Student: The target is pyridoxamine 5'-phosphate oxidase from a Gammaproteobacteria bacterium: MTALNQQEKETFLSELHVGVLSVPQDGRGPLTAPIWYCYAPGESLRIMIGRDSRKAGLLEVGTRVSLCAQNEEPPYSYVTAEGPVESVRPGTDEDILELATRYLGEEDGKAYAESMPTGASLTVTIRPETWLAVDYSRR

The starting nanobody, numbered sequentially, is: QVQLVESGGGLVQPGGRLRLSCAASGFTRPILIMQWYRQSPGTERELVAAIATMLDITDYGDSVKGRFTISRDNAKTTVYLEMNSLKPEDTATYYCSALAARRLYWGRGTQVTVSS

Tutor: All structures and binding effects here are computed predictions, not measurements.

Student: After R29Y/L32H, how well does the nanobody bind?

Tutor: Probably less well than the start, which remains our reference. In CDR1, R29 forms a salt bridge with the target's D108, and L32 rests against its L104 and Y112. The candidate has no reliable pose, but losing the charge or making a greasy contact polar could each hurt.

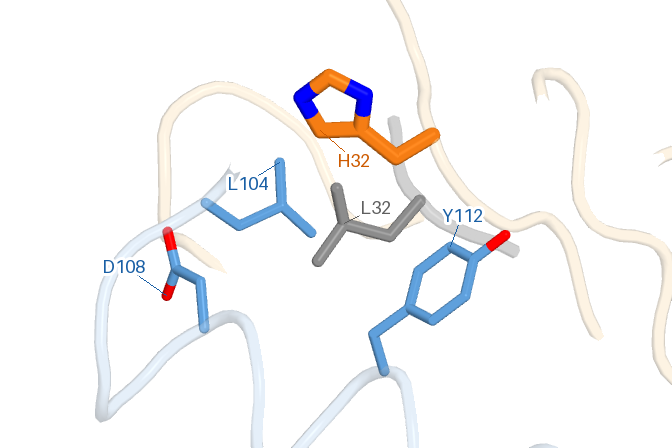
L32H beside the target's L104, D108 and Y112, with the old side chain gray, the new orange and target residues blue. Each close-up shows one of several predicted models, with close polar atoms joined by dashes; the text follows the consensus of the predictions, so the two can differ.

Student: Does R29L/I33T compromise binding?

Tutor: Yes, it is predicted to, so the reference stays. Leucine cannot keep the salt bridge, and threonine brings a hydroxyl to where CDR1's I33 meets the target's Y112, S115 and M116. With no dependable pose, either explanation remains an inference.

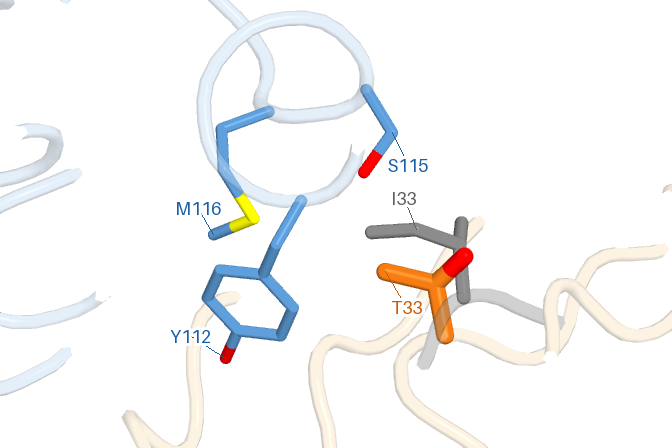
I33T with the target's Y112, S115 and M116.

Student: Does D56E/A101V leave affinity intact?

Tutor: Yes, predicted affinity is about the same, and the reference is unchanged. In CDR2, D56 only brushes the target's G50, while the longer glutamate reaches its K55 for a salt bridge, without evident gain. In CDR3, valine grazes the target's D108 just as alanine does.

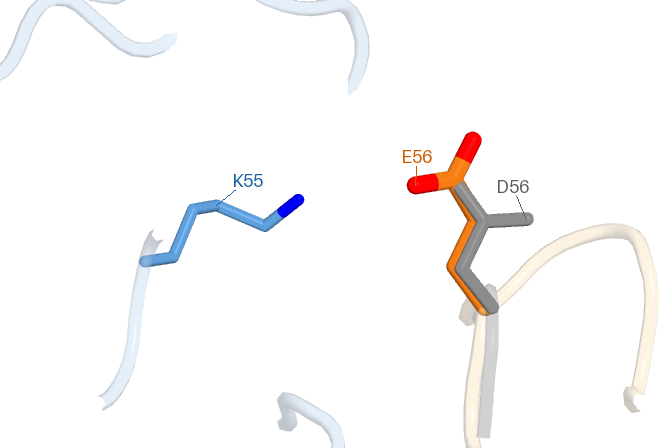
D56E with the target's K55.

Student: Is the interaction likely to be reinforced by I57V/R102N?

Tutor: Yes, likely reinforced, and this becomes the reference. CDR2's smaller V57 keeps the target's G50, M116 and A120 but lets go of S121. CDR3's N102 gives up salt bridges to the target's E107 and D108. Meanwhile, the binder's L55 gains a backbone hydrogen bond with G50 and contact with M116. Perhaps valine lets CDR2 settle closer, though neither mutation is tested alone.

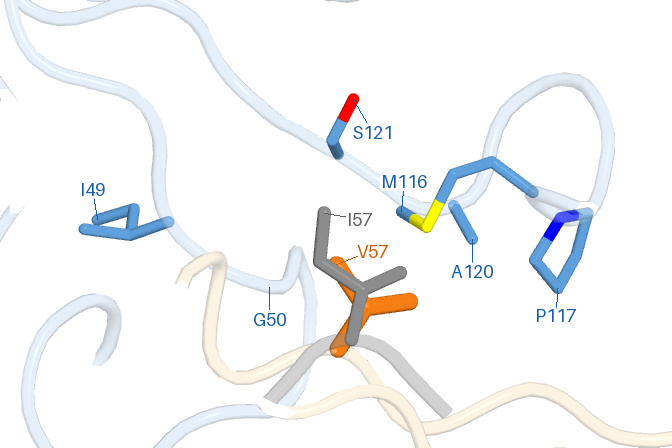
I57V with the target's G50, M116, A120 and S121.

Student: How well does it bind with D56S/L104S?

Tutor: Probably far less well, so we keep the reference. There, D56 has a backbone hydrogen bond to the target's G50 and a salt bridge to its K55. Serine lacks that charge. The binder's L104, in CDR3, has no lasting target contact but might support its own loop. No trustworthy pose emerges to distinguish these effects.

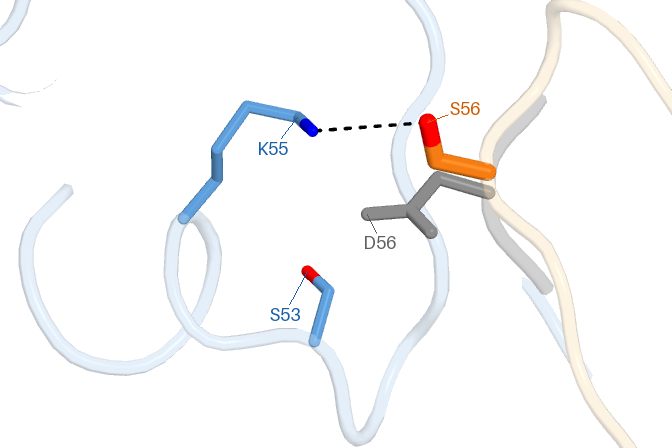
D56S with the target's S53 and K55.

Student: Does I33K/L55F/V57I compromise binding?

Tutor: Yes, severely in the prediction, and it is set aside without a credible pose. Lysine puts a charge into I33's largely nonpolar contact. Phenylalanine may crowd the space L55 fills against the target's W36, Y112 and M116, while isoleucine restores the earlier bulk at 57.

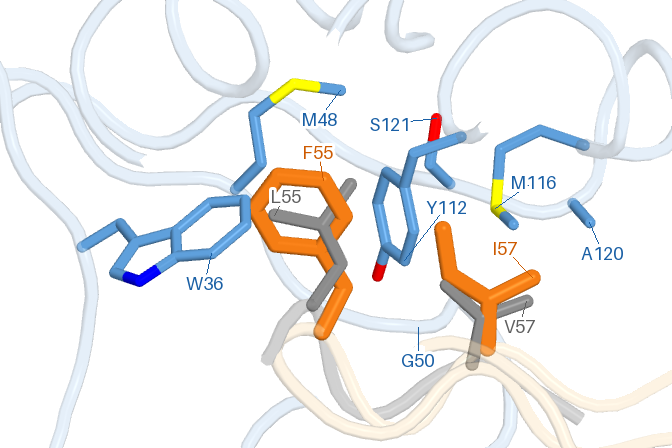
L55F/V57I with the target's W36, G50, Y112 and M116.

Student: Is affinity preserved with I33V/Q35E/L99T?

Tutor: No, predicted affinity drops sharply, and the reference stands. V33 merely skims the target's S115, losing Y112 and M116. At the end of CDR1, E35 loses glutamine's faint touch on S115. In CDR3, T99 loses leucine's contacts with the target's A111 and Y112, and the binder's D56 also drops its backbone bond. The shorter side chains at 33 and 99 seem to leave this helix poorly covered.

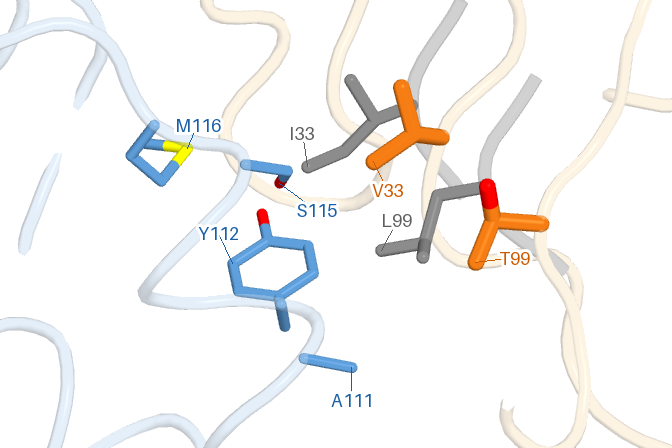
I33V/L99T with the target's A111, Y112, S115 and M116.

Student: Is A52V/N102R likely to strengthen the interaction?

Tutor: No, it likely undermines it, so neither mutation is kept. R102 regains salt bridges with the target's E107 and D108, and CDR2's V52 adds Y112 to alanine's contact with M116. Yet the binder's I33 loses M116, D59 loses A120 and L99 loses A111. The larger valine may push its neighbors away, outweighing the new contacts.

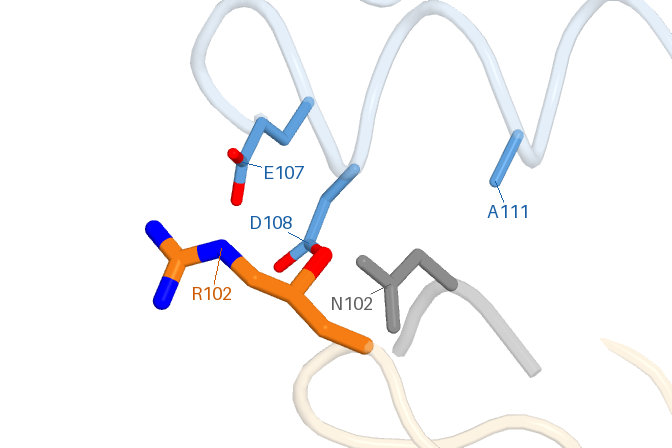
N102R with the target's E107, D108 and A111.

Student: After R29Y/D56G/A101W, how well does it bind?

Tutor: Probably much less well, leaving the reference in place. The charges that pair with the target's D108 and K55 both disappear, and glycine may loosen CDR2. Tryptophan also adds great bulk near the target's D108 and A111. The pose is too uncertain to apportion blame.

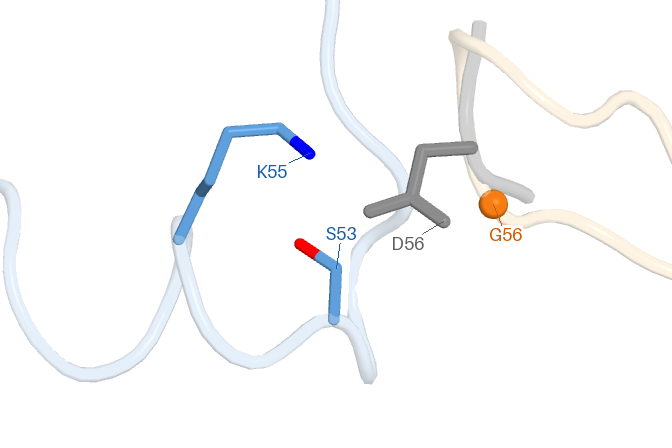
D56G with the target's S53 and K55.

Student: Does I33R/A50H/L55Y weaken binding?

Tutor: Yes, a large loss is predicted, and nothing carries forward. CDR2's small A50 lies against the target's P117, where histidine may not fit. Arginine and tyrosine bring size and polarity to the hydrophobic contacts of I33 and L55. These are chemical guesses, since no convincing pose appears.

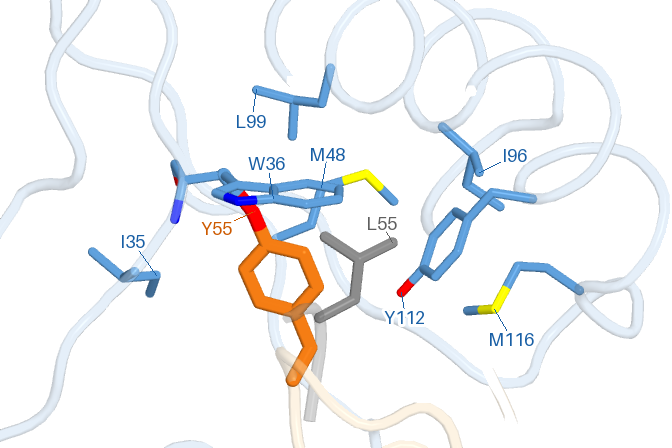
L55Y with the target's W36, M48, Y112 and M116.

Student: Does L32H/I33T/V57T leave affinity intact?

Tutor: No, computed affinity falls steeply, and the reference holds. Three nonpolar side chains that together cover the target's L104, Y112, M116 and A120 become more polar. The placement is unresolved, but burying polar groups without partners is usually costly, even when the shape is similar, as with valine and threonine.

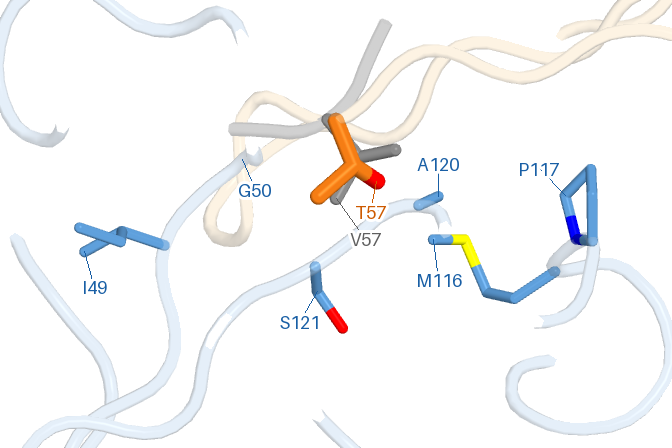
V57T with the target's G50, M116 and A120.

Student: Is the interaction likely to be reinforced by L32F/L55K/L99G?

Tutor: No, likely undermined, and heavily, so the reference stays. All three leucines touch the target's Y112. One becomes bulkier, one charged, and one loses its side chain. No firm pose results, plausibly because the close fit around that tyrosine is gone.

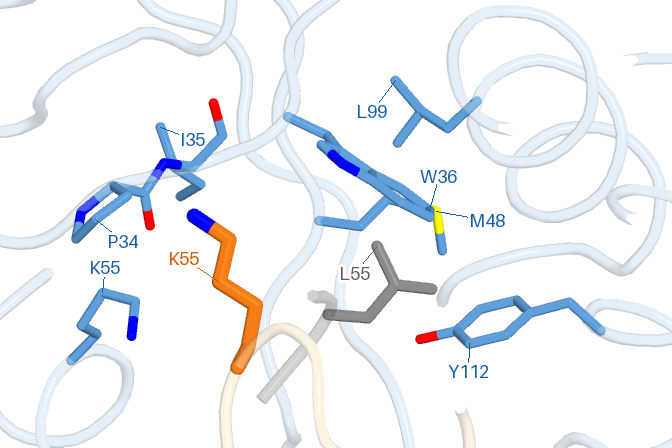
L55K, laid onto the reference's pose, with the target's W36, M48 and Y112.

Student: How well does it bind after L32V/L55F/A101H?

Tutor: Probably far less well, and it is dropped. Valine may fall short of the target's L104 and Y112, while rings at 55 and 101 need more room. Without a clear pose the cause is uncertain, but keeping 32 and 55 hydrophobic is not enough here.

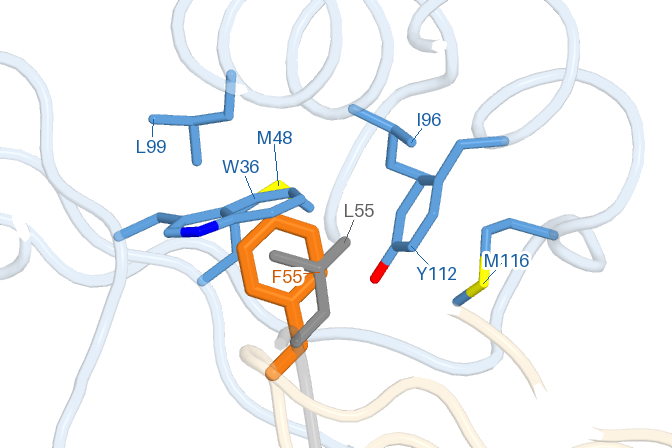
L55F with the target's W36, M48, Y112 and M116.

Student: Does L32M/A101G/N102R compromise binding?

Tutor: No, it is a predicted improvement and becomes the reference. Flexible M32 keeps the target's L104 and Y112 and also reaches W36. G101 stays in light contact with the target's D108 and A111, while R102 lies along E107 and forms a salt bridge with it. Arginine also appears in the weaker A52V/N102R candidate, so its value may depend on its neighbors. No single mutation can take the credit.

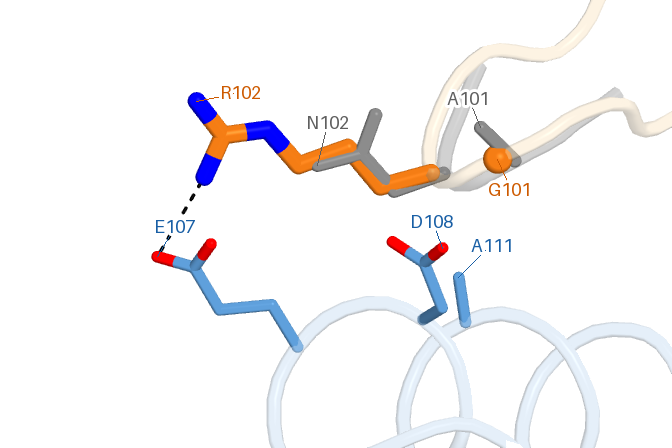
A101G/N102R with the target's E107, D108 and A111.

Student: Does affinity hold up with M32L/I33L/G101A?

Tutor: No, predicted affinity plunges, so the reference remains. Two mutations restore earlier residues, presumably giving up methionine's reach to the target's W36. I33L only moves a branch, which might spoil the fit against the target's Y112, S115 and M116. With no reliable pose, the contacts cannot explain so large a drop.

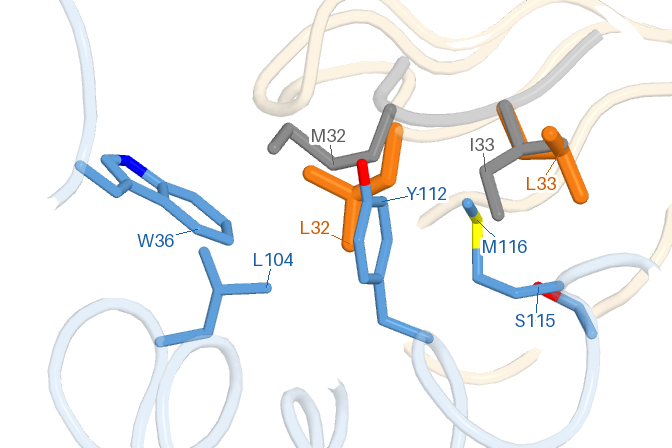
M32L/I33L with the target's W36, L104, Y112, S115 and M116.

Student: Is L55F/D56Y likely to reinforce the interaction?

Tutor: No, it likely weakens it greatly, and we keep the reference. There, L55 nestles among the target's W36, M48, I96, Y112 and M116. F55 instead lies against P34, I35 and W36, without the backbone bond to G50. Y56 loses the salt bridge to the target's K55, and the binder's T53 loses its backbone hydrogen bond to Y112. The rings seem to unseat CDR2.

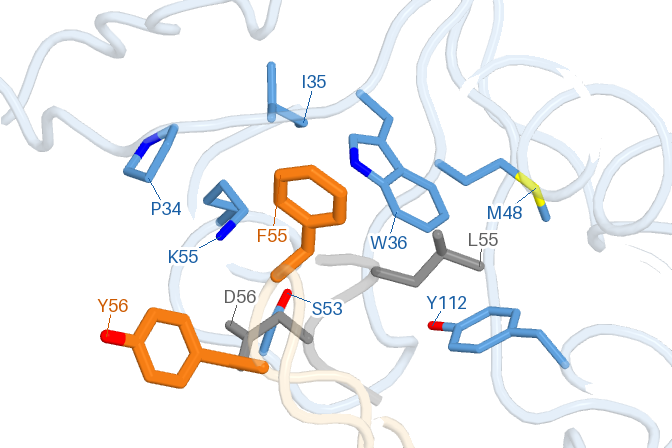
L55F/D56Y with the target's P34, I35, W36 and K55.

Student: And how well does it bind with L55F/D56Y/V57I?

Tutor: Probably far less well than the reference, which stays. I57 adds the target's A120 and S121, and F55 now meets its W36, M48, L99 and Y112. But the hydrogen bonds from the binder's 55 and 53 and the salt bridge from 56 are still missing. Extra nonpolar contact apparently cannot replace them.

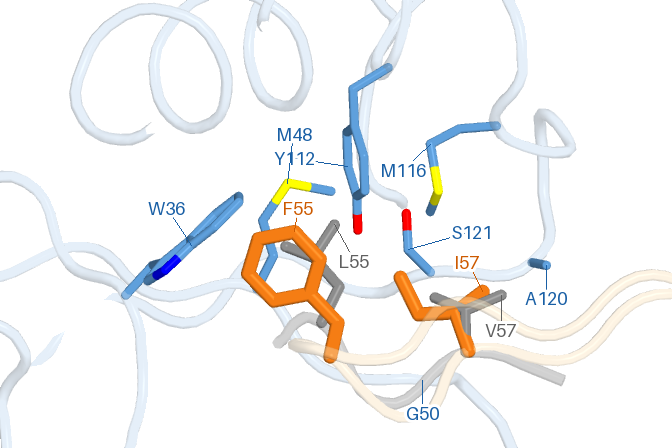
L55F/V57I with the target's W36, M48, Y112, A120 and S121.

Student: Which design is best overall?

Tutor: The one carrying L32M/I57V/A101G, with arginine back at 102. It is predicted to bind far better than the start, with moderate confidence in its interface: QVQLVESGGGLVQPGGRLRLSCAASGFTRPIMIMQWYRQSPGTERELVAAIATMLDVTDYGDSVKGRFTISRDNAKTTVYLEMNSLKPEDTATYYCSALAGRRLYWGRGTQVTVSS

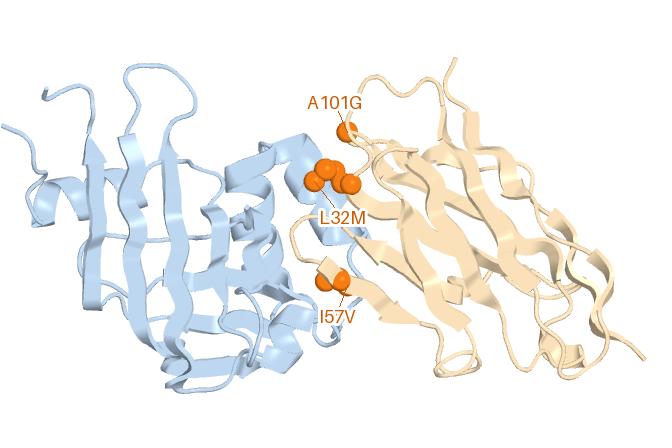
The final complex, with the target pale blue, the binder pale orange and side chains that differ from the start as orange spheres.

Student: What does this target want from a binder?

Tutor: The predictions favor well-fitted nonpolar side chains around the target's W36, Y112 and M116: methionine at binder position 32, isoleucine at 33, and leucine at 55 and 99. They favor a compact CDR2, with A50, A52 and V57, hydrogen bonded to the target's G50 and Y112, and a small residue at 101.

Around that core, they favor an acidic residue at 56 for the target's K55 and arginine at 29 for its D108. Arginine at 102 can pair with E107, but seems less essential.

They disfavor rings at 55, charged or polar groups in the core, shortening 33 or 99, and losing the charge at 29 or 56. Since every candidate combines mutations, these preferences for individual positions remain inferences.